# Shaping a nanobody against the RusA resolvase

The target is the crossover junction endodeoxyribonuclease RusA from Oceanospirillales, a member of an enzyme family that cuts four-way DNA junctions. The site consists mainly of exposed beta strands and an adjoining loop.

Target sequence: MIEFSIPFPPSVNNITAVAKGRKIMSKRGRQFKKDAVAAIKPQYRGPVQTGRLALRLTLYPPCRRKRDIDNYSKGVLDAITAANVWADDELVDDIRVIRGPVVKGGACFVEISKFEGMS

Starting nanobody, 121 residues: EVQLVESGGGLVQPGGSLRLSCAASGFISSNYFMAWYRQAPGKGRELVAGILGPSTIFYADSVKGRFTISRDNAKNTLYLQMNSLRPEDTAVYYCAAIGYDWESGRWIEHWGQGTLVTVSS

Predicted complex (target, then binder):
Amino acid sequence: MIEFSIPFPPSVNNITAVAKGRKIMSKRGRQFKKDAVAAIKPQYRGPVQTGRLALRLTLYPPCRRKRDIDNYSKGVLDAITAANVWADDELVDDIRVIRGPVVKGGACFVEISKFEGMS
Amino acid sequence: EVQLVESGGGLVQPGGSLRLSCAASGFISSNYFMAWYRQAPGKGRELVAGILGPSTIFYADSVKGRFTISRDNAKNTLYLQMNSLRPEDTAVYYCAAIGYDWESGRWIEHWGQGTLVTVSS
Repeated sequence: MIEFSIPFPPSVNNITAVAKGRKIMSKRGRQFKKDAVAAIKPQYRGPVQTGRLALRLTLYPPCRRKRDIDNYSKGVLDAITAANVWADDELVDDIRVIRGPVVKGGACFVEISKFEGMS
Repeated sequence: EVQLVESGGGLVQPGGSLRLSCAASGFISSNYFMAWYRQAPGKGRELVAGILGPSTIFYADSVKGRFTISRDNAKNTLYLQMNSLRPEDTAVYYCAAIGYDWESGRWIEHWGQGTLVTVSS
């Protein structure tokens, strides 16, 4: 079981922008990735994961504003990949996302385990 | 079963200090949000400070810079150091451990009995 906490992610609508017909990372997306990677590195010193994985995200929103929780995983997966926790986010076969209580400033708790397929 | 027991409350003058302790019996998963809440008479319960994982710490704006939350994993104990106390900090302080149990699909909450903090001249 791999576990760590990171800042509250931006929604998928706020991590990319379009410039001259290309998708680029927005300022919000770049800042989140930088901050999340910096948070992950001291919390995980293990090997790069290469097997099939399950991911569980607990979102702690910064305020009571309405949020569709399915919009908040993309930035997290990108940051985990950038932190070299796993080789590629394609390795994730099972993802669950839940909404936790509001906490000032927000956070996201990440749990990563081996994915046990049907046998 | 998990039990949380707070201690360290009492009467203190404005500007004084108190240290609250919350001893946990039993196992608390690392994914639990460990926190201090408080409730003044006639008001709802509010988050004062919390710890998520090894390094993520939260404070209410009203206590930031005056209160310090910490945890001793070897003693299974959560602390709240309260400095520069004000009459507005008068409340019953509760320790909480709040986590999601993925197997049962339910939020699990453990609450202590509360410890009274009174700040009065």

Every structure and binding change here is computed from a model of the interface, and none is measured. Numbering is sequential along each chain, and residues belong to the binder unless marked as the target's.

At the start, CDR1 sits by target Glu3 and Phe109, CDR2 spans target Ser5, Tyr60 and Val103, and CDR3 gathers around target Ile98. Each candidate is compared with the parent sequence, the best design so far, and only improvements are carried forward.

## Candidate 1

S30K/N31H/F58M: good idea or bad idea for binding? Bad idea; predicted binding drops. Lys30 touches target Glu3 without serine's hydrogen bond, and Met58 keeps target Val103 but loses target Gly106 and Ala107. His31 packs much as asparagine does, so the other two edits are the more visible suspects.

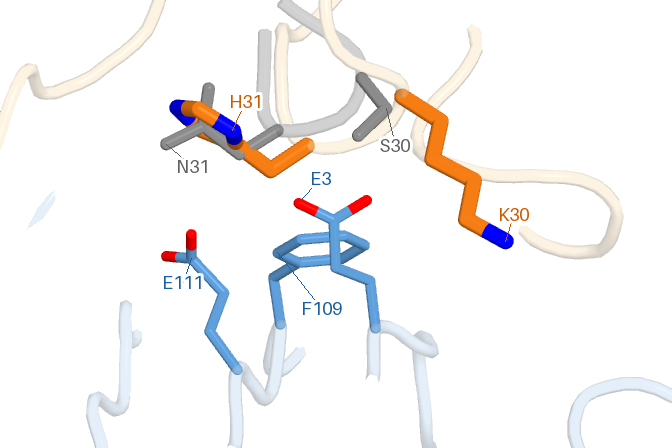
N31H and S30K, with old side chains gray, new ones orange, and target Glu3, Phe109 and Glu111 blue. Only one of the repeated predictions is pictured each time, with dashes for its possible hydrogen bonds; the text follows the consensus of the predictions, so the two can differ.

## Candidate 2

True or false: with N31M/P54T/W102D, the nanobody no longer binds as well as the parent sequence. True; it is predicted to bind far less well, and no reliable pose emerges. Trp102 had covered target Arg56, Arg96 and Ile98 and hydrogen-bonded to target Glu111. A small, negative aspartate probably does neither job.

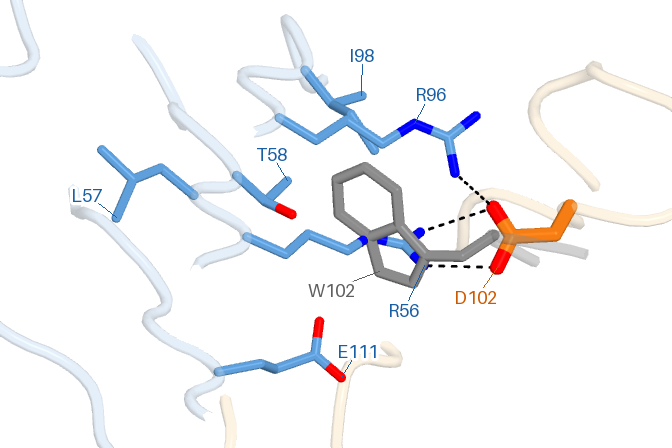
W102D beside target Arg56, Ile98 and Glu111.

## Candidate 3

True or false: the L52I/F58S variant binds less tightly than the parent sequence. False; it is predicted to bind more tightly and becomes the new parent. Ile52 trades packing against target Ser5 for target Val103, a plausible match for its branched hydrocarbon. Ser58 gives up some of phenylalanine's packing but hydrogen-bonds to the backbone of target Lys104.

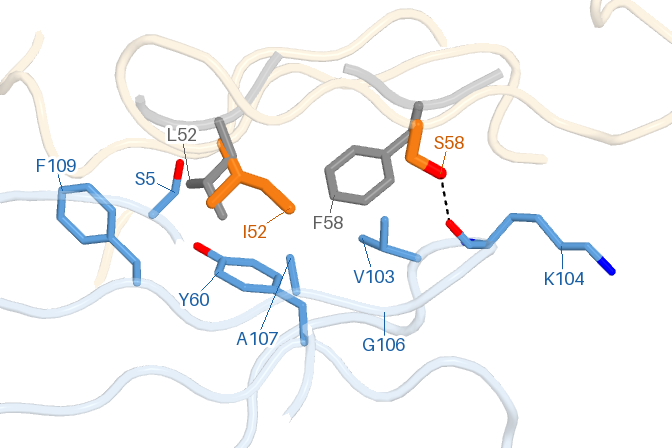
L52I and F58S with target Ser5, Val103 and Lys104.

## Candidate 4

Is F33M/G53E tolerated without loss of affinity? No, predicted affinity falls. Met33 preserves contact with target Tyr60 and Val103. Glu53 gains a backbone hydrogen bond to target Ser5, while Ile52 loses its own, along with its contact with target Val103. Replacing glycine may disturb this turn.

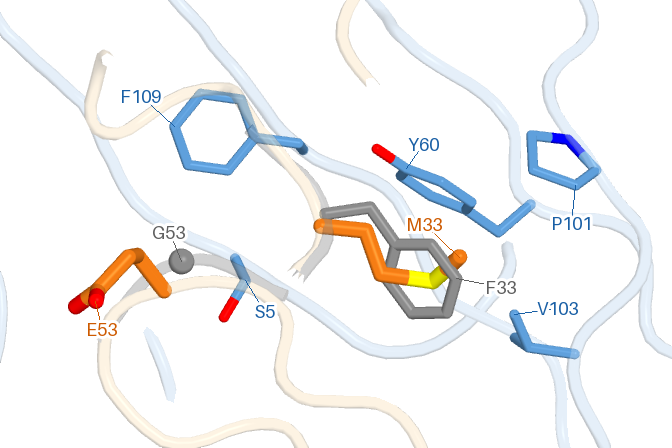
F33M and G53E near target Ser5, Tyr60 and Val103.

## Candidate 5

What's the likely effect of P54R/S104R? A predicted gain in binding, so both edits are kept. The contacts don't explain it: Arg54 gives up proline's packing on target Gln43 and only grazes target Glu3, while position 104 has no lasting contact before or after.

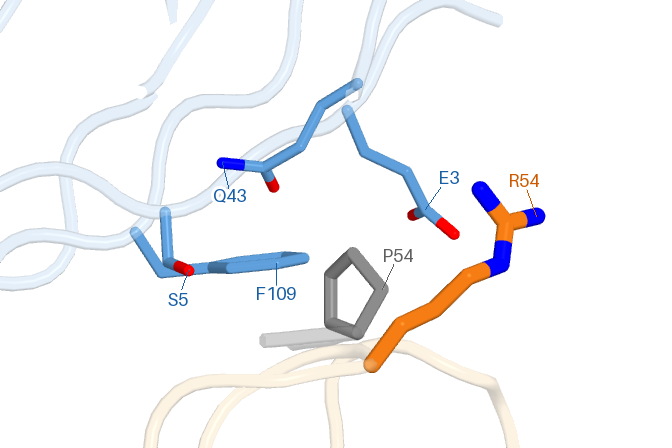
P54R near target Glu3 and Gln43.

## Candidate 6

Would S30K/R54H/W102Y be expected to raise or lower binding? Lower it sharply, the model predicts. Tyr102 still meets target Arg56 and Ile98 but lacks tryptophan's hydrogen bonds to target Arg96 and Glu111, suggesting that an aromatic ring alone is insufficient. His54 finds no steady partner, and a new salt bridge from Lys30 to target Glu3 does not rescue the candidate.

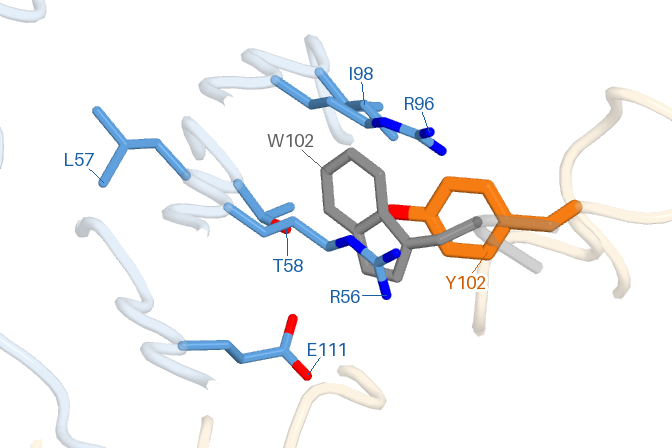
W102Y with target Arg56, Arg96 and Glu111.

## Candidate 7

Is N31M/W102H a good idea for binding? No; predicted binding collapses, and the model cannot place the nanobody with confidence. Asn31 and Trp102 had both hydrogen-bonded to target Glu111. Methionine's side chain cannot donate such a bond, and histidine offers much less surface than tryptophan.

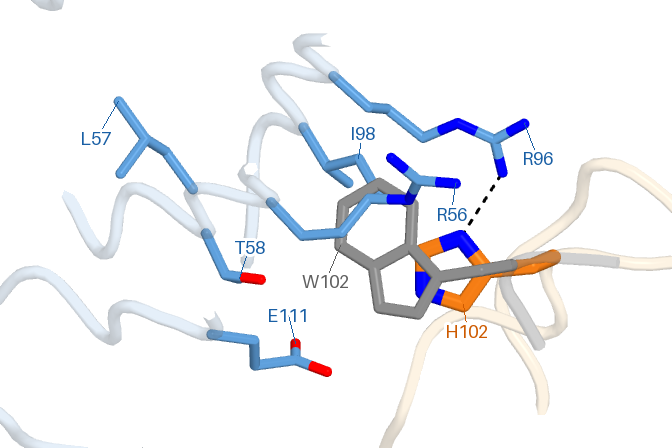
W102H beside target Arg96, Ile98 and Glu111.

## Candidate 8

True or false: with F33K/S58T, binding falls short of the parent sequence. True, by a wide predicted margin. Phe33 had rested against target Tyr60, Pro101 and Val103, a largely nonpolar patch that charged Lys33 scarcely engages. Thr58 touches target Lys104 but loses serine's hydrogen bond to its backbone.

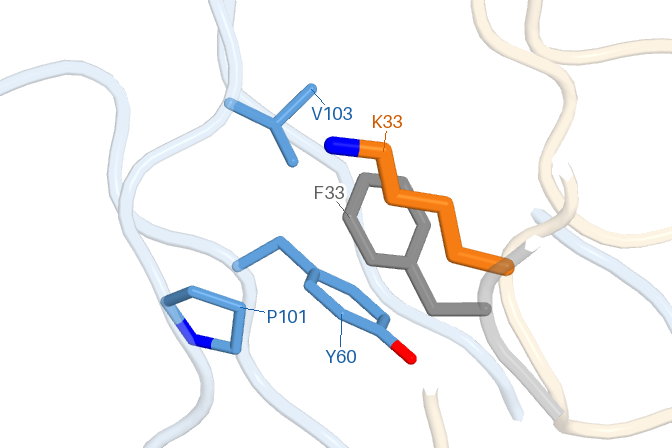
F33K facing target Tyr60, Pro101 and Val103.

## Candidate 9

True or false: N31P/Y59F/Y100F binds less tightly than the parent sequence. True, as modelled. Pro31 loses asparagine's contacts with target Phe109 and Glu111, and neighbouring Ser30 loses its hydrogen bond to target Glu3. Both phenylalanines keep the tyrosines' contacts, which points tentatively to the proline.

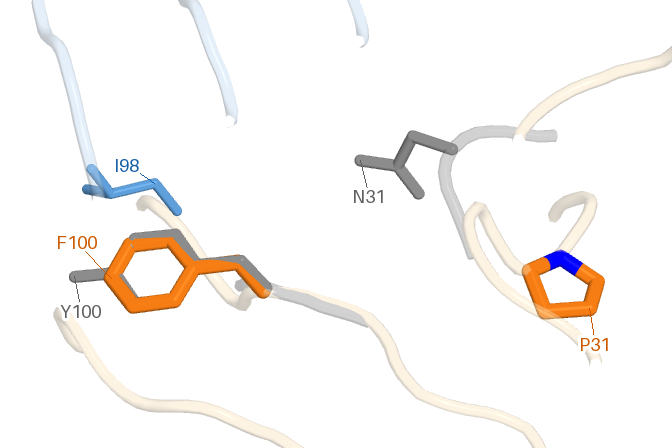
N31P and Y100F with target Ile98, the old binder laid onto the new pose.

## Candidate 10

Is S30R/I52R tolerated without loss of affinity? No, predicted affinity falls steeply and the pose shifts. Arg30 forms a salt bridge with target Glu3, and Arg52 hydrogen-bonds to target Tyr60, but isoleucine's packing against target Val103 and Phe109 disappears. A long, charged side chain seems ill suited to that hydrophobic spot.

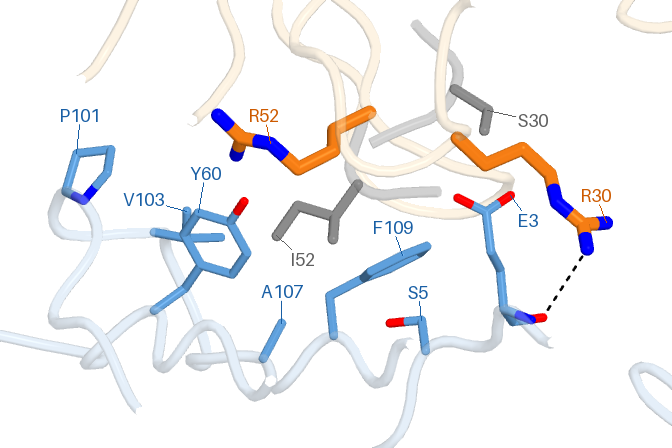
I52R and S30R with target Glu3, Tyr60 and Phe109.

## Candidate 11

What's the likely effect of R54K/W107Q? A large loss in predicted binding. Trp107 had lain against target Ile98 and Gly100, whereas Gln107 holds no steady contact, probably for want of a broad, flat ring. Lys54 also loses arginine's faint touch on target Glu3.

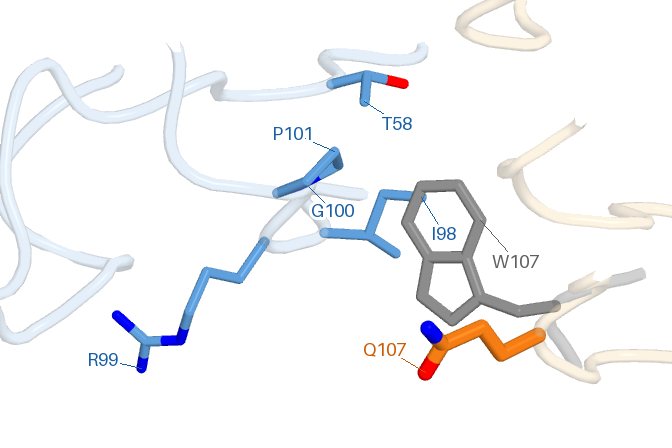
W107Q near target Ile98, Gly100 and Pro101.

## Candidate 12

Would S30L/F33M/Y59L be expected to raise or lower binding? Raise it, by the prediction, and all three edits join the parent sequence. Leu30 exchanges a hydrogen bond for packing against target Glu3 and Phe109, plausibly extending the hydrophobic interface. Met33 keeps target Tyr60 and Pro101 but loses target Val103, and Leu59 stays peripheral. Ile52, Trp102 and Trp107 also gain packing, so the benefit may be spread around.

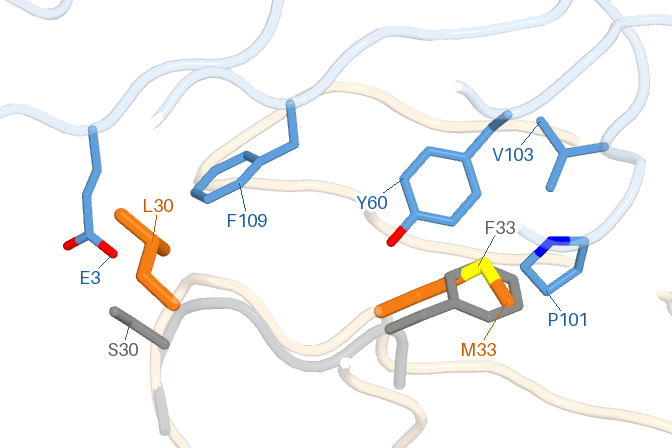
F33M and S30L with target Glu3, Tyr60 and Phe109.

## Candidate 13

I52L/L59I: good idea or bad idea? Bad idea; computed binding drops sharply. Leu52 picks up target Ser5 but loses target Val103 and Ala107, and Ile59 no longer brushes target Lys104. Leu30, Met33 and Thr56 lose contacts too. Both edits merely move a branch point, so shape appears to matter as well as hydrophobicity.

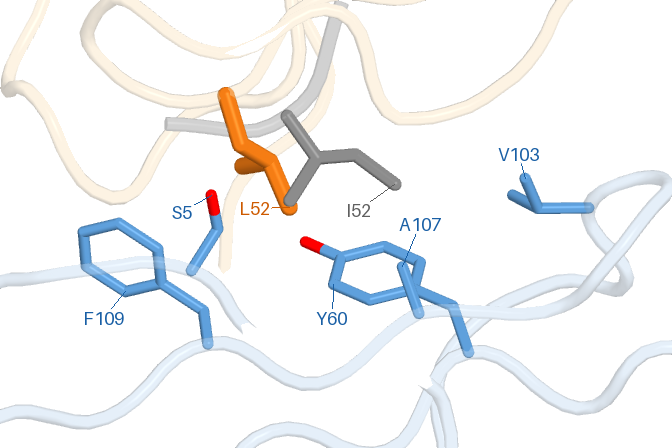
I52L among target Ser5, Val103 and Ala107.

## Candidate 14

True or false: with T56S/L59W/Y100F, the nanobody no longer binds as well. True; it is predicted to bind less well, though the contacts don't show why. Ser56 still hydrogen-bonds to target Ser5, Trp59 skims target Lys104, and Phe100 stays against target Ile98.

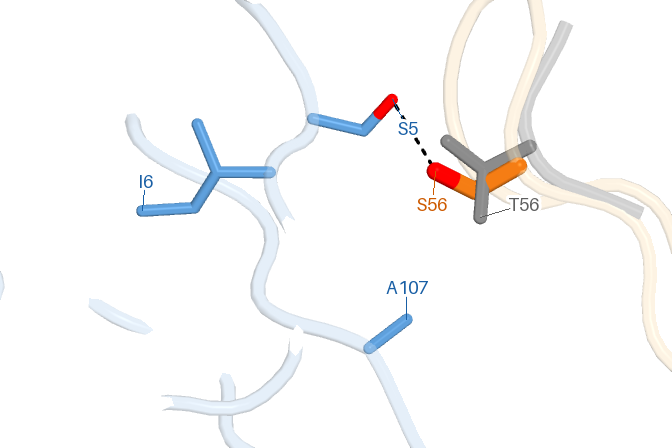
T56S beside target Ser5, Ile6 and Ala107.

## Candidate 15

True or false: I52Y/W107N binds less tightly than the parent sequence. True; predicted binding is far weaker, with no dependable pose. Tyrosine may crowd the space Ile52 fills by target Tyr60 and Phe109, while asparagine probably cannot replace Trp107's coverage of target Ile98, Gly100 and Pro101.

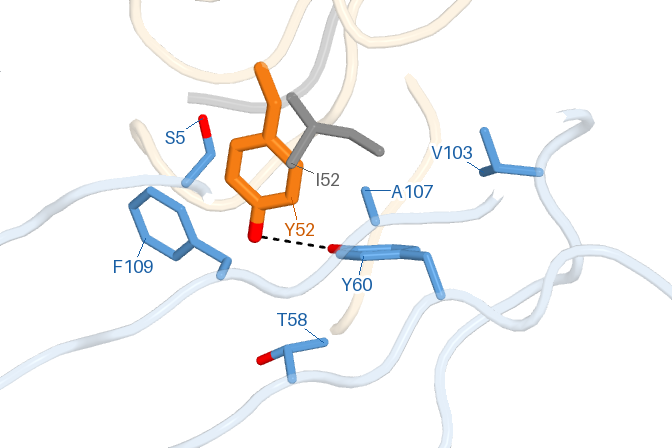
I52Y near target Tyr60, Val103 and Phe109.

## Candidate 16

Is L30V/G53F tolerated without loss of affinity? No, the predicted loss is large. The shorter Val30 no longer reaches target Phe109. Phe53 settles against target Glu3, Phe4 and Phe109, but Ile52 loses target Ala107 and Phe109, as though the new ring displaces its neighbour.

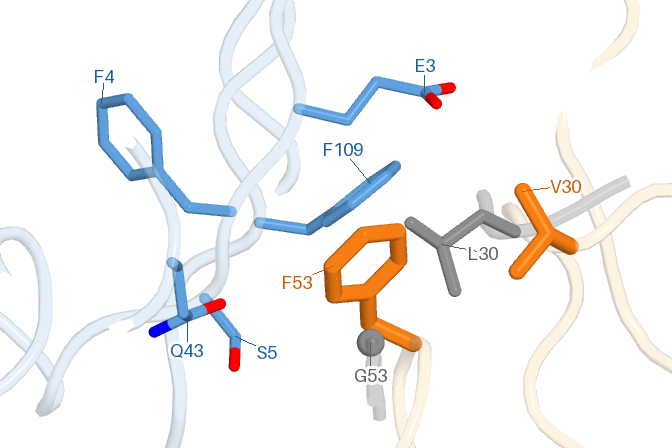
G53F and L30V with target Glu3, Phe4 and Phe109.

## Candidate 17

What's the likely effect of S58N/G99K? No real change in predicted binding, so the parent sequence stays. Asn58 preserves serine's contact with target Val103 and its hydrogen bond to the target Lys104 backbone, adding another to that of target Gly106. Position 99 remains without a steady partner.

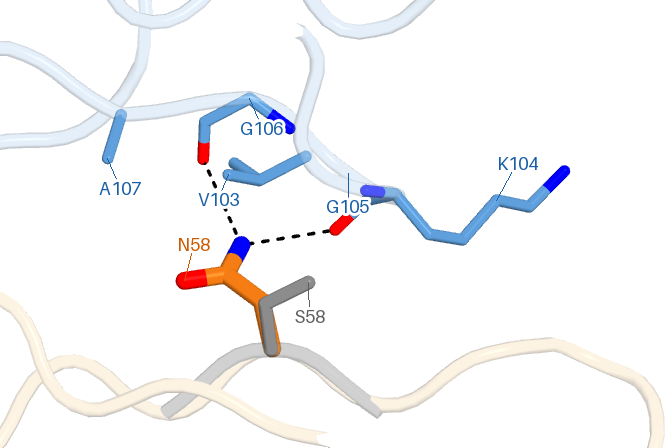
S58N beside target Val103, Lys104 and Gly106.

## Candidate 18

Would M33Y/G53K/T56I be expected to raise or lower binding? Lower it greatly, says the model, which finds no convincing pose. The edits add bulk by target Tyr60, replace a flexible glycine and remove the hydroxyl facing target Ser5. Any of these could contribute.

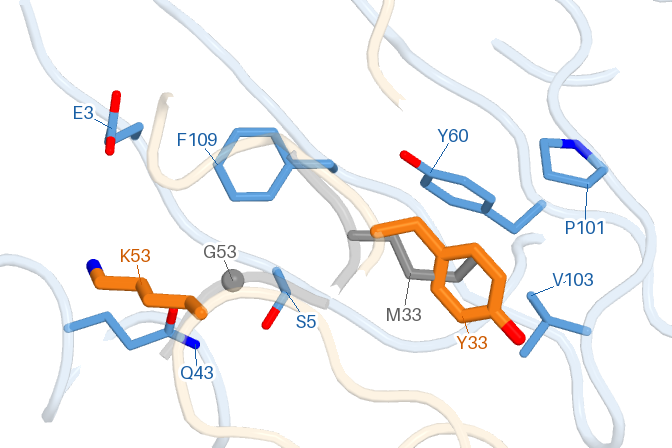
M33Y and G53K near target Ser5, Tyr60 and Phe109.

## Candidate 19

Is R54K/S58Q a good idea for binding? No; predicted binding drops a long way. In this parent sequence, Arg54 hydrogen-bonds to the backbone of target Glu3, and Ser58 to that of target Lys104. Both bonds vanish. Gln58 still packs against the loop but may be too long to align its amide.

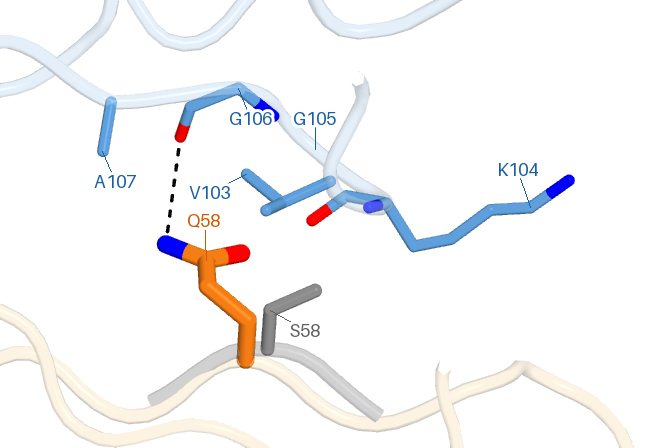
S58Q beside target Val103 and Lys104.

## What the predictions favor

Candidate 12 is the best overall, with far stronger predicted binding than the start. It carries S30L/F33M/L52I/P54R/F58S/Y59L/S104R.

Final sequence: EVQLVESGGGLVQPGGSLRLSCAASGFISLNYMMAWYRQAPGKGRELVAGIIGRSTISLADSVKGRFTISRDNAKNTLYLQMNSLRPEDTAVYYCAAIGYDWERGRWIEHWGQGTLVTVSS

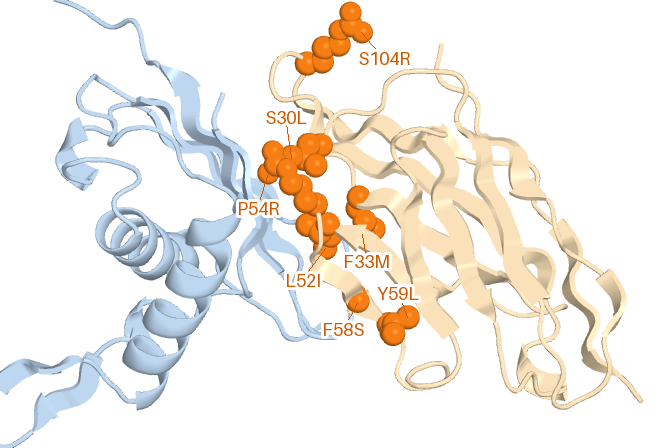
The final complex, with the target pale blue, the binder pale orange and side chains that differ from the start as orange spheres.

Every candidate combines edits, so preferences at single positions are inferences. In CDR3, the predictions favor large aromatics around target Ile98. Trp102 lies across the strands and hydrogen-bonds to target Glu111, Trp107 covers the start of the loop, and Tyr100 adds packing.

Around target Tyr60 and Phe109, they favor well-fitted hydrophobic side chains: isoleucine at 52, leucine at 30, and methionine or phenylalanine at 33, with Asn31 alongside. At the edges they favor polar groups of suitable reach: serine or asparagine at 58 for the target Lys104 backbone, Thr56 for target Ser5, and Arg54 near target Glu3. Framework Asp61, never varied, forms a salt bridge with target Lys104.

The predictions argue against shrinking either tryptophan, putting charge at 33 or 52, or replacing Gly53 with a bulky residue. In these candidates, a new salt bridge or hydrogen bond does not make up for such changes.